# Mutations at the interface of a minibinder with an LprI-like protein

The binder covered a largely helical surface of the target, bordered by loops, where nonpolar side chains lay among charged ones. The target was a lysozyme inhibitor LprI-like N-terminal domain-containing protein from Pleomorphomonas, and the sequence used may represent only one domain. The binder was a helical miniprotein of 87 residues. All structures and outcomes described here were computed, and none was measured.

Target sequence: MEMPMRGFLAFCLAMVIGGVAQAQDGNPAEPTDADRQKIAECVASAPHENVSPLGCIGMVSDPCLAEPDNESTPMMAACLEREAAIWDERLNDDYQALIDRLDKTEAAKLRDSQRAWLAVRDATCDIEGSFWQGGTGYGGAIAGCMLRETGARDISLVALRTYLDQ

Starting binder sequence: GIEALARFLKKLPKELQKELEEVLKNEEKSFEELAEEVHKVVRKFKKKAKSEEERDYIGLVGYFLFQAVLAGEEEAVRQLAEALGEN

Modelled complex:
């Protein structure tokens, strides 16, 4: 399984400071319904195209980053946050859908796994942010890390759902 | 993706671009080793930055490059090295 470079440039959430990146109501970090659909279609089609769904990470943030007006660090962070929010929504939905389908014993294991994963993600992104952005709890590097980690986790839960469907 | 990152790299200080190019062209090192060298070079230039805005830009674009190199796609790394070497 190969990992397309586009998807690997995934990033963390950050607060938006000025600029417009095609978000509704002028919030460039707010995803649109079209954004959500692009990611959903990419993830759903990846197995039928015999490619890794990890390549779907970046589908919204990469075009956002490609816009010339988004070259400031606050706007770069907003691009990353925009997509990360979608993967966060998906993760919560996919996690709950699995919990609802699993028996009591397996659901308990998934809850433990999710709790541990959240702690590792938060700690991982905290240290990455400190090495690359310094100072704040959020920044562009944190936003990139959160995007990467949250997207990958959602994809692993999607894979688990496929296993259950057998 | 790579096109946007290449554009960001070209806005870095020229000396930083040259050092990063030299790092990425070393075909004797693993991608993990190259990523470590990218981080070291970026840290050096962050300390030398003339403003908070320049420091932040160097840091974030450096992070993007670090992640791209760590991904280990030979063609992508080659394209980024070529972009860094352009006048």
């Amino acid at each position: 399984m190969e990992m397309p470079m586009r998807g690997f440039l995934a990033f963390c959430l950050a607060m938006v400071i000025g600029g417009v990146a095609q978000a509704q109501d002028g919030n460039p970090a707010e995803p649109t319904d079209a954004d959500r659909q692009k990611i959903a279609e990419c993830v759903a089609s990846a197995p039928h195209e015999n490619v890794s769904p990890l390549g779907c990470i970046g589908m919204v943030s990469d075009p956002c980053l490609a816009e010339p007006d988004n070259e400031s660090t606050p706007m770069m962070a907003a691009c990353l946050e925009r997509e990360a929010a979608i993967w966060d929504e998906r993760l919560n939905d996919d996690y709950q859908a699995l919990i609802d389908r699993l028996d009591k014993t397996e659901a308990a294991k998934l809850r433990d796994s999710q709790r541990a994963w959240l702690a590792v993600r938060d700690a991982t992104c905290d240290i990455e942010g400190s090495f690359w952005q310094g100072g704040t709890g959020y920044g562009g590097a944190i936003a990139g890390c959160m995007l990467r980690e949250t997207g990958a986790r959602d994809i692993s839960l999607v894979a688990l759902r496929t296993y259950l469907d057998q | 993706g790579i096109e946007a990152l290449a554009r960001f790299l070209k806005k870095l200080p020229k000396e930083l671009q040259k050092e990063l190019e030299e790092v990425l062209k070393n075909e004797e090192k693993s991608f993990e080793e190259l990523a470590e060298e990218v981080h070291k070079v970026v840290r050096k230039f962050k300390k030398k930055a003339k403003s908070e805005e320049e420091r932040d830009y160097i840091g974030l674009v450096g992070y993007f490059l670090f992640q791209a190199v760590l991904a280990g796609e030979e063609e992508a790394v080659r394209q980024l090295a070529e972009a860094l070497g352009e006048n």

In the starting model, binder helix 1 lay along target Leu65, Ala66 and Glu71, and helix 3 met target Trp132. Helix 4 reached from target Thr73, Met76 and Leu80 across to Glu128 and Arg148. Each variant was compared with the parent sequence, meaning the best design up to that point, and all mutations were made in the binder.

## The N-terminus and the surface around target Met76

The variant p.Gly1Arg improved the modelled interface. Gly1, in the loop preceding helix 1, had only grazed target Leu9 and Asp62. Arginine packed against Asp62 and formed a salt bridge with it, while binder His39 gained contact with target Phe131. A long, positively charged side chain probably suited this acidic spot, which glycine had little means of engaging. The variant became the parent sequence.

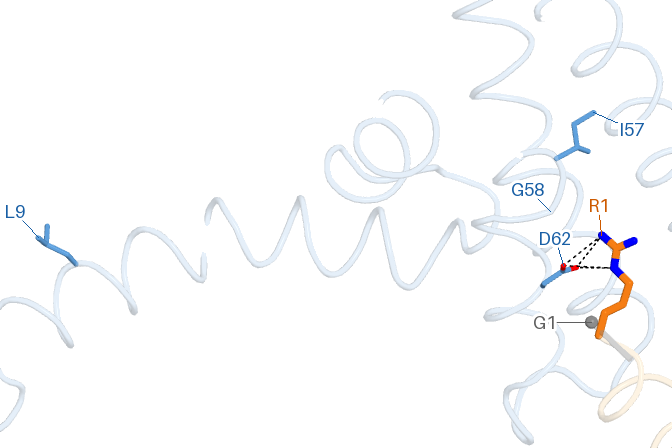
The p.Gly1Arg site near target Leu9 and Asp62, with the old side chain in gray, the new one in orange and target residues in blue. Here and below, any dashes link polar atoms that lie close in one sampled model; only those that persist from model to model count as bonds in the text.

When p.Ala4Val and p.Leu60Tyr were introduced together, the modelled interface deteriorated sharply. In helix 1, valine kept the contact of Ala4 with target Ala66 and added Leu65. In helix 4, tyrosine kept the contacts of Leu60 with target Thr73, Met76 and Gly140 and added Gly139. Elsewhere, binder Arg1 stopped packing against target Asp62, and binder Tyr63 lost a hydrogen bond to the backbone of target Cys145. The larger residues may have shifted the binder, but this variant alone could not separate their effects. Neither mutation was kept.

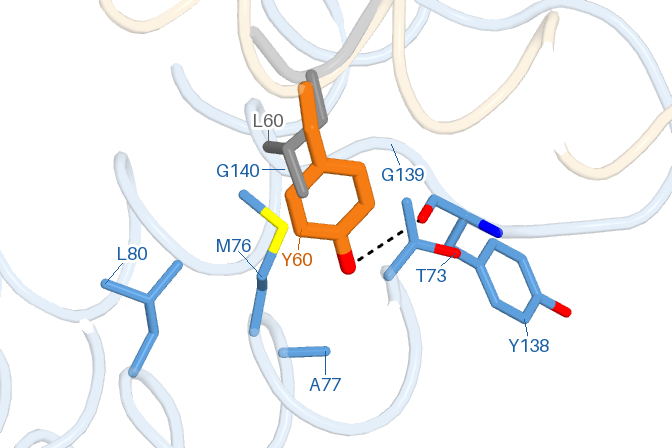
The p.Leu60Tyr site with target Thr73, Met76, Gly139 and Gly140.

Combining p.Arg1Pro with p.Lys11Ala left the modelled interface essentially unchanged. Proline still packed against target Asp62, although it could not form a salt bridge. Lys11 in helix 1 had packed and paired with target Glu71, whereas alanine made no lasting contact. Binder His39 also lost its contact with target Phe131. The charge pairs at positions 1 and 11 thus appeared dispensable in this combination, perhaps because such exposed pairs compete with water. The parent sequence was retained.

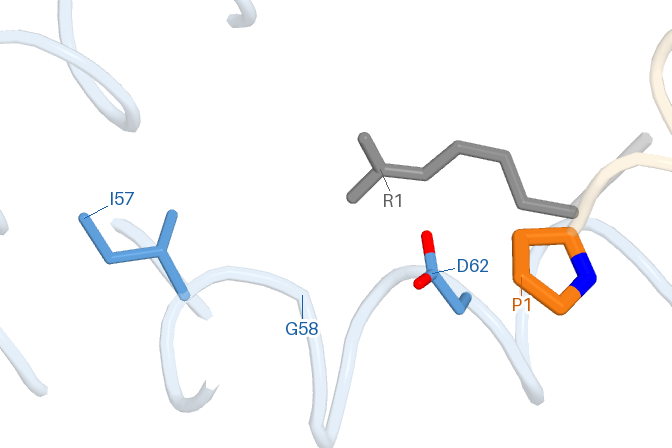
The p.Arg1Pro site beside target Ile57, Gly58 and Asp62.

With p.Leu60Tyr alone, the modelled interface deteriorated severely. Tyrosine added target Ala77 and Gly139 to the leucine's partners and formed a hydrogen bond with the backbone of Gly140, while binder Tyr63 gained packing against target Glu128. These gains did not explain the result. A plausible inference was that the rigid ring was too large for a site lying so close to the target backbone. The mutation was discarded, having proved sufficient for a large decline without p.Ala4Val.

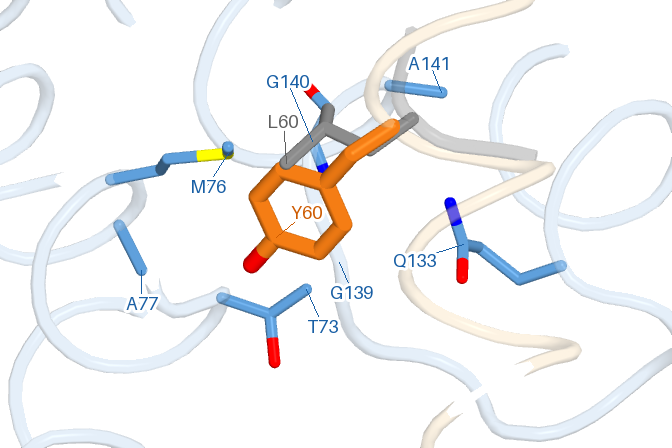
The p.Leu60Tyr site with target Thr73, Met76, Ala77, Gly139 and Gly140.

The variant p.Phe8Leu made no appreciable difference to the modelled interface. Phe8 in helix 1 had rested on target Met76, and leucine touched both Met76 and Glu71. Binder Phe64 gained contact with target Leu65, while binder His39 lost contact with target Phe131. A nonpolar side chain seemed adequate here, with or without a ring. Phe8 remained in the parent sequence.

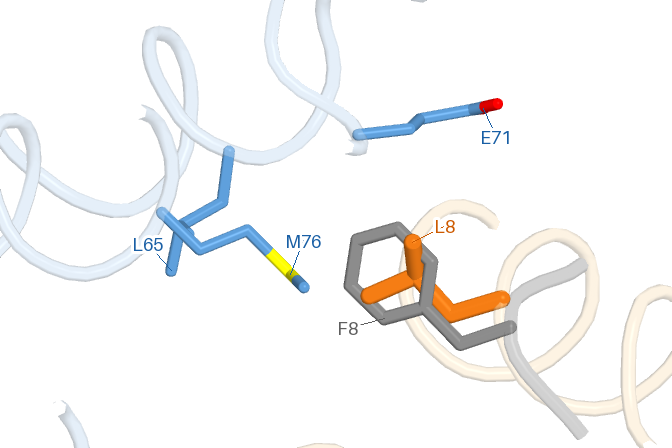
The p.Phe8Leu site with target Leu65, Glu71 and Met76.

## Helix 4 between target Trp132 and Leu80

The modelled interface deteriorated with p.Tyr63Met. Tyr63 had packed against target Trp132 and Ala141 and made hydrogen bonds to Glu128, Arg148 and the backbone of Cys145. Methionine preserved the packing but none of this hydrogen bonding. The site therefore appeared to favor a residue that could cover nonpolar surface while also presenting a hydroxyl to polar groups. Tyrosine was kept.

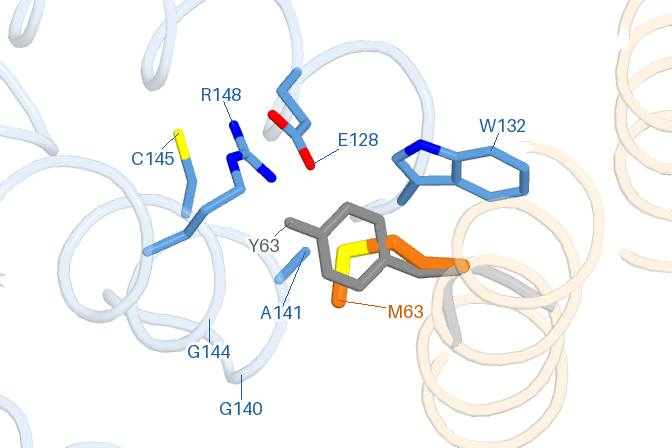
The p.Tyr63Met site among target Glu128, Trp132, Ala141, Cys145 and Arg148.

After p.Gly62Ser, the modelled interface was much as before. Binder Gly62 had lain at the edge of contact with target Trp132, and serine packed against it, while binder His39 lost contact with target Phe131. There was apparently room for a small side chain, but no net benefit from it. The mutation was not carried forward.

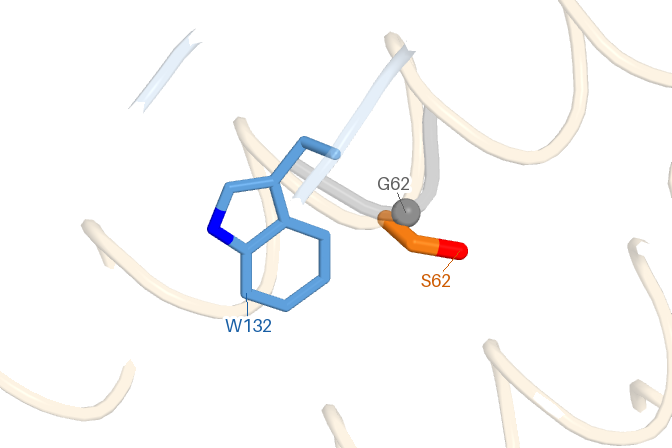
The p.Gly62Ser site next to target Trp132.

A large deterioration of the modelled interface followed p.Phe64Trp. Phe64 had packed against target Leu80, and tryptophan reached Leu65 and Met76 as well. The wider contact did not account for the decline. The indole may have been too bulky for this nonpolar patch, or its polar NH may have been poorly accommodated. The parent sequence kept Phe64.

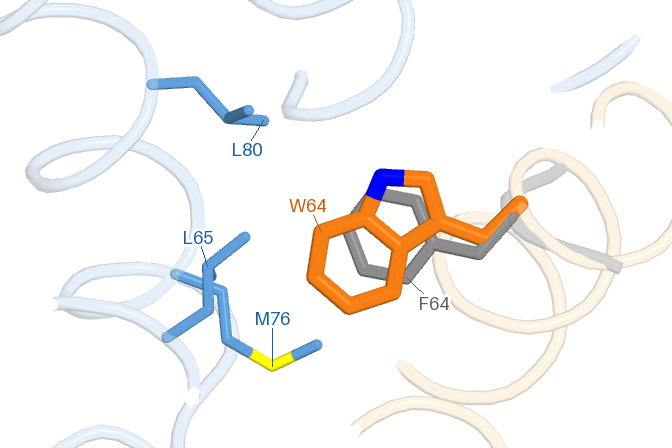
The p.Phe64Trp site with target Leu65, Met76 and Leu80.

## The flanking helices and the central contacts

Together, p.Ala4Phe and p.Lys46Met improved the modelled interface. Where Ala4 had touched only target Ala66, phenylalanine spread across Asp62, Leu65 and Ala66. In helix 3, Lys46 had made a hydrogen bond to the backbone of target Trp132, and methionine exchanged this for packing against Trp132 and Gln133. Binder Tyr63 and Phe64 also gained packing against target Glu128 and Leu65, respectively. Greater nonpolar coverage on the flanks was a reasonable explanation, although neither mutation could be credited individually. Both joined Arg1 in the new parent sequence.

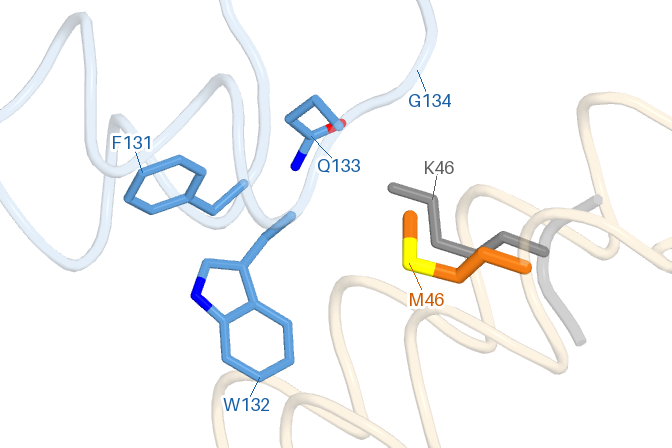
The p.Lys46Met site beside target Phe131, Trp132, Gln133 and Gly134.

On this parent sequence, p.Leu60Phe caused the modelled interface to deteriorate. Phenylalanine retained the leucine's contacts with target Thr73, Met76 and Gly140 and added Ala77, Leu80 and Gly139. In helix 3, however, binder His39 lost target Phe131, and binder Met46 lost target Trp132 and Gln133. The ring may have propped the binder away from that flank. Since tyrosine had also fared poorly, aromatic bulk seemed a likelier problem than the hydroxyl alone, and Leu60 was retained.

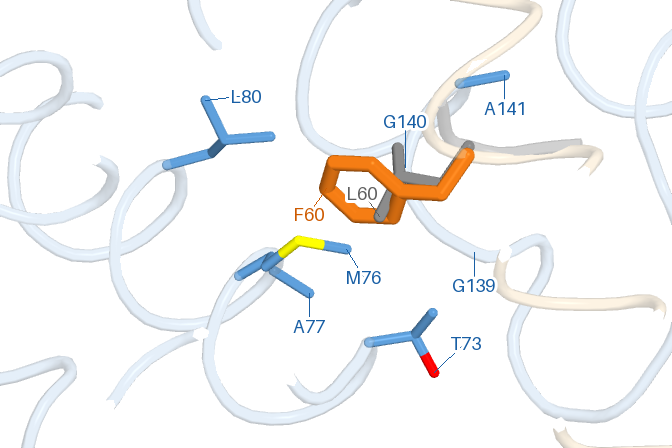
The p.Leu60Phe site with target Thr73, Met76, Ala77, Leu80, Gly139 and Gly140.

The pair p.Phe4Arg and p.Gly62Leu produced a severe deterioration of the modelled interface. In the parent sequence, Phe4 had covered target Asp62, Leu65 and Ala66, and binder Gly62 had just brushed target Trp132. The variant could not be placed reliably on the target, so no new contacts could be assigned. Arginine might have suited the partly nonpolar patch poorly, or leucine might have crowded Trp132. Neither mutation was adopted.

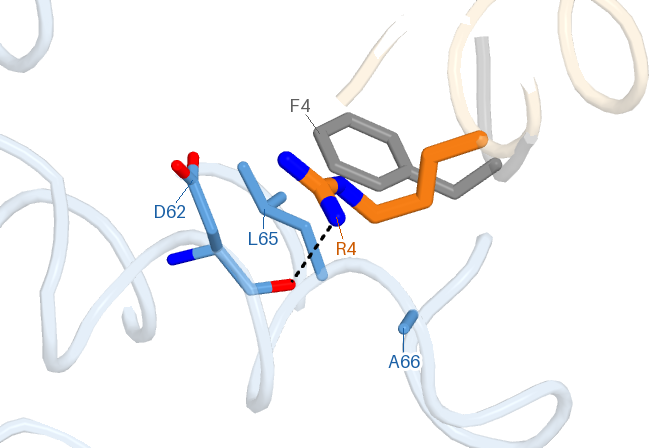
The p.Phe4Arg site with target Asp62, Leu65 and Ala66.

Little changed in the modelled interface with p.Met46Trp. Methionine had packed against target Trp132 and Gln133, whereas tryptophan lay against Gln133 and Gly134. The contact thus moved along the target loop, suggesting a site open enough to accept nonpolar residues of different sizes. Met46 stayed in the parent sequence.

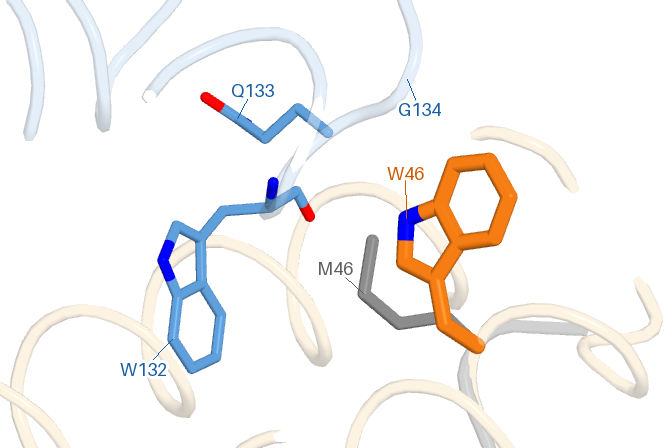
The p.Met46Trp site along target Trp132, Gln133 and Gly134.

With p.His39Gly and p.Gly62Val, the modelled interface deteriorated greatly. His39 in helix 3 had packed against target Phe131 and Trp132 and made a hydrogen bond to the backbone of Phe131, while binder Gly62 had scarcely reached Trp132. The variant's position on the target was too uncertain for its contacts to be described. Glycine removed the histidine side chain and may have weakened the helix, while valine may have crowded the neighboring tryptophan of the target. These possibilities could not be separated, and both mutations were discarded.

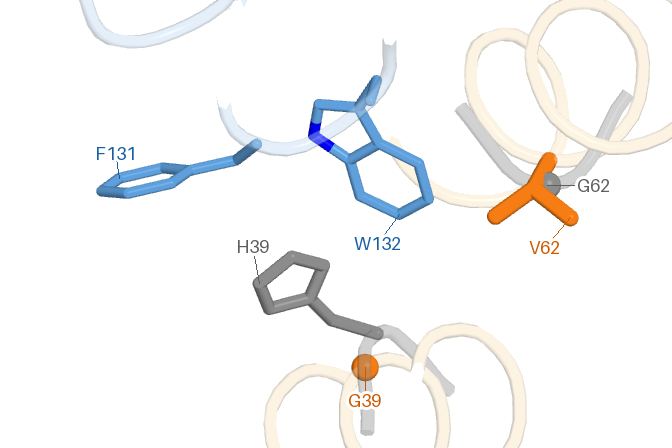
The p.His39Gly and p.Gly62Val sites near target Phe131 and Trp132, with the variant laid onto the pose of the parent sequence.

The variant p.Phe64Tyr also brought a marked deterioration of the modelled interface. Phenylalanine had packed against target Leu65 and Leu80, but tyrosine kept only Leu80. Binder Phe8 lost contact with target Glu71, and binder Leu60 with target Thr73. Like tryptophan, tyrosine added both size and a polar group, which suggested that this leucine-lined site tolerated one or both poorly. Phe64 was again retained.

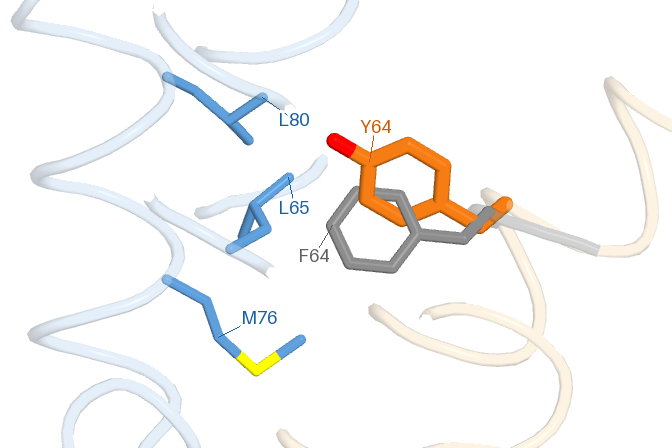
The p.Phe64Tyr site with target Leu65, Met76 and Leu80.

## The edges at target Asp62 and Trp132

Restoring starting residues through p.Arg1Gly and p.Phe4Ala made the modelled interface deteriorate. In this comparison, both Arg1 and the glycine replacing it made only marginal contact with target Asp62. Alanine kept target Ala66 but gave up the phenylalanine's packing against Asp62 and Leu65, while binder Arg55 gained a hydrogen bond to the backbone of target Gly134. The lost packing offered the more visible explanation, although the mutations were not tested separately here. The parent sequence kept Arg1 and Phe4.

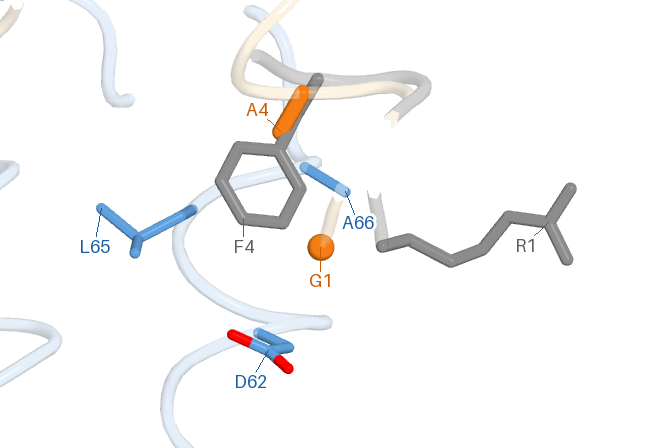
The p.Phe4Ala and p.Arg1Gly sites with target Asp62, Leu65 and Ala66.

The modelled interface improved with p.Phe66His. Both the old and the new ring at this helix 4 position packed against target Trp132, so the contacts did not explain the gain. The smaller, more polar imidazole may have fitted better beside the tryptophan. This variant became the parent sequence.

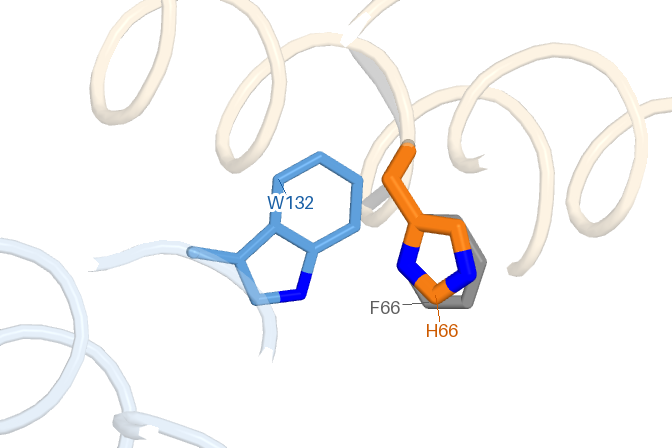
The p.Phe66His site next to target Trp132.

With p.Arg1Phe, the modelled interface deteriorated. Arginine had packed against target Asp62 and formed a salt bridge with it, whereas phenylalanine made only glancing contact. Glycine had been similarly detached, while proline, tolerated alongside p.Lys11Ala, had maintained packing. Contact with Asp62 may therefore have mattered more than charge as such. Arg1 was retained.

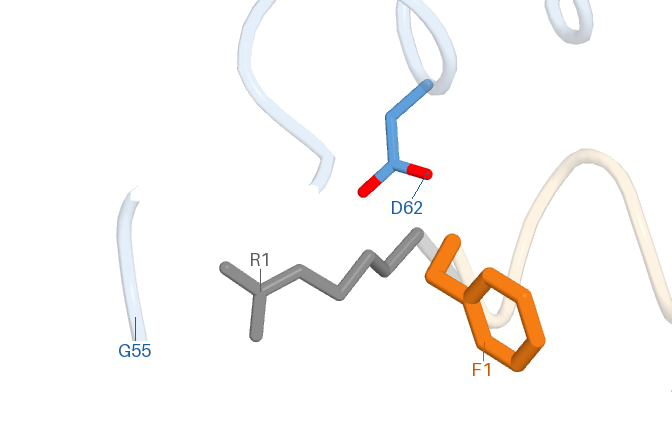
The p.Arg1Phe site near target Gly55 and Asp62.

## The resulting interface

The best design overall carried p.Gly1Arg, p.Ala4Phe, p.Lys46Met and p.Phe66His. Its modelled interface was greatly improved over that of the starting design and was predicted with confidence.

Final binder sequence: RIEFLARFLKKLPKELQKELEEVLKNEEKSFEELAEEVHKVVRKFMKKAKSEEERDYIGLVGYFLHQAVLAGEEEAVRQLAEALGEN

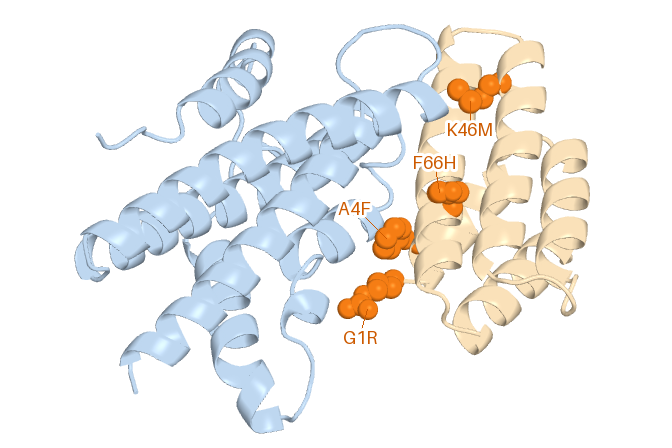
The whole final complex, with the target in pale blue, the binder in pale orange and the side chains that differ from the start as orange spheres.

At the center of the interface, the predictions favored three closely fitted residues in binder helix 4. Leu60 lay against target Thr73, Met76 and Gly140, and Phe64 against target Leu65 and Leu80. Tyr63 combined packing on target Trp132 with hydrogen bonds to Glu128, Arg148 and the Cys145 backbone. Aromatic rings at binder position 60, larger or more polar rings at 64, and methionine at 63 were all disfavored, even where they added contacts.

Along helix 1, the predictions favored Arg1 beside target Asp62 and a nonpolar residue at position 8 against target Met76. Phe4, covering target Leu65 and Ala66, was favored together with Met46. Binder Arg7 and Lys11 paired with target Glu71, although Lys11 appeared dispensable and Arg7 was never varied.

Around target Trp132, the preferred design presented His39, Val42, Met46 and His66, with tryptophan also tolerated at binder position 46. The predictions supported keeping binder position 62 as small as glycine or serine. Leucine and valine were best avoided there, with the caveat that each was tested only alongside another mutation.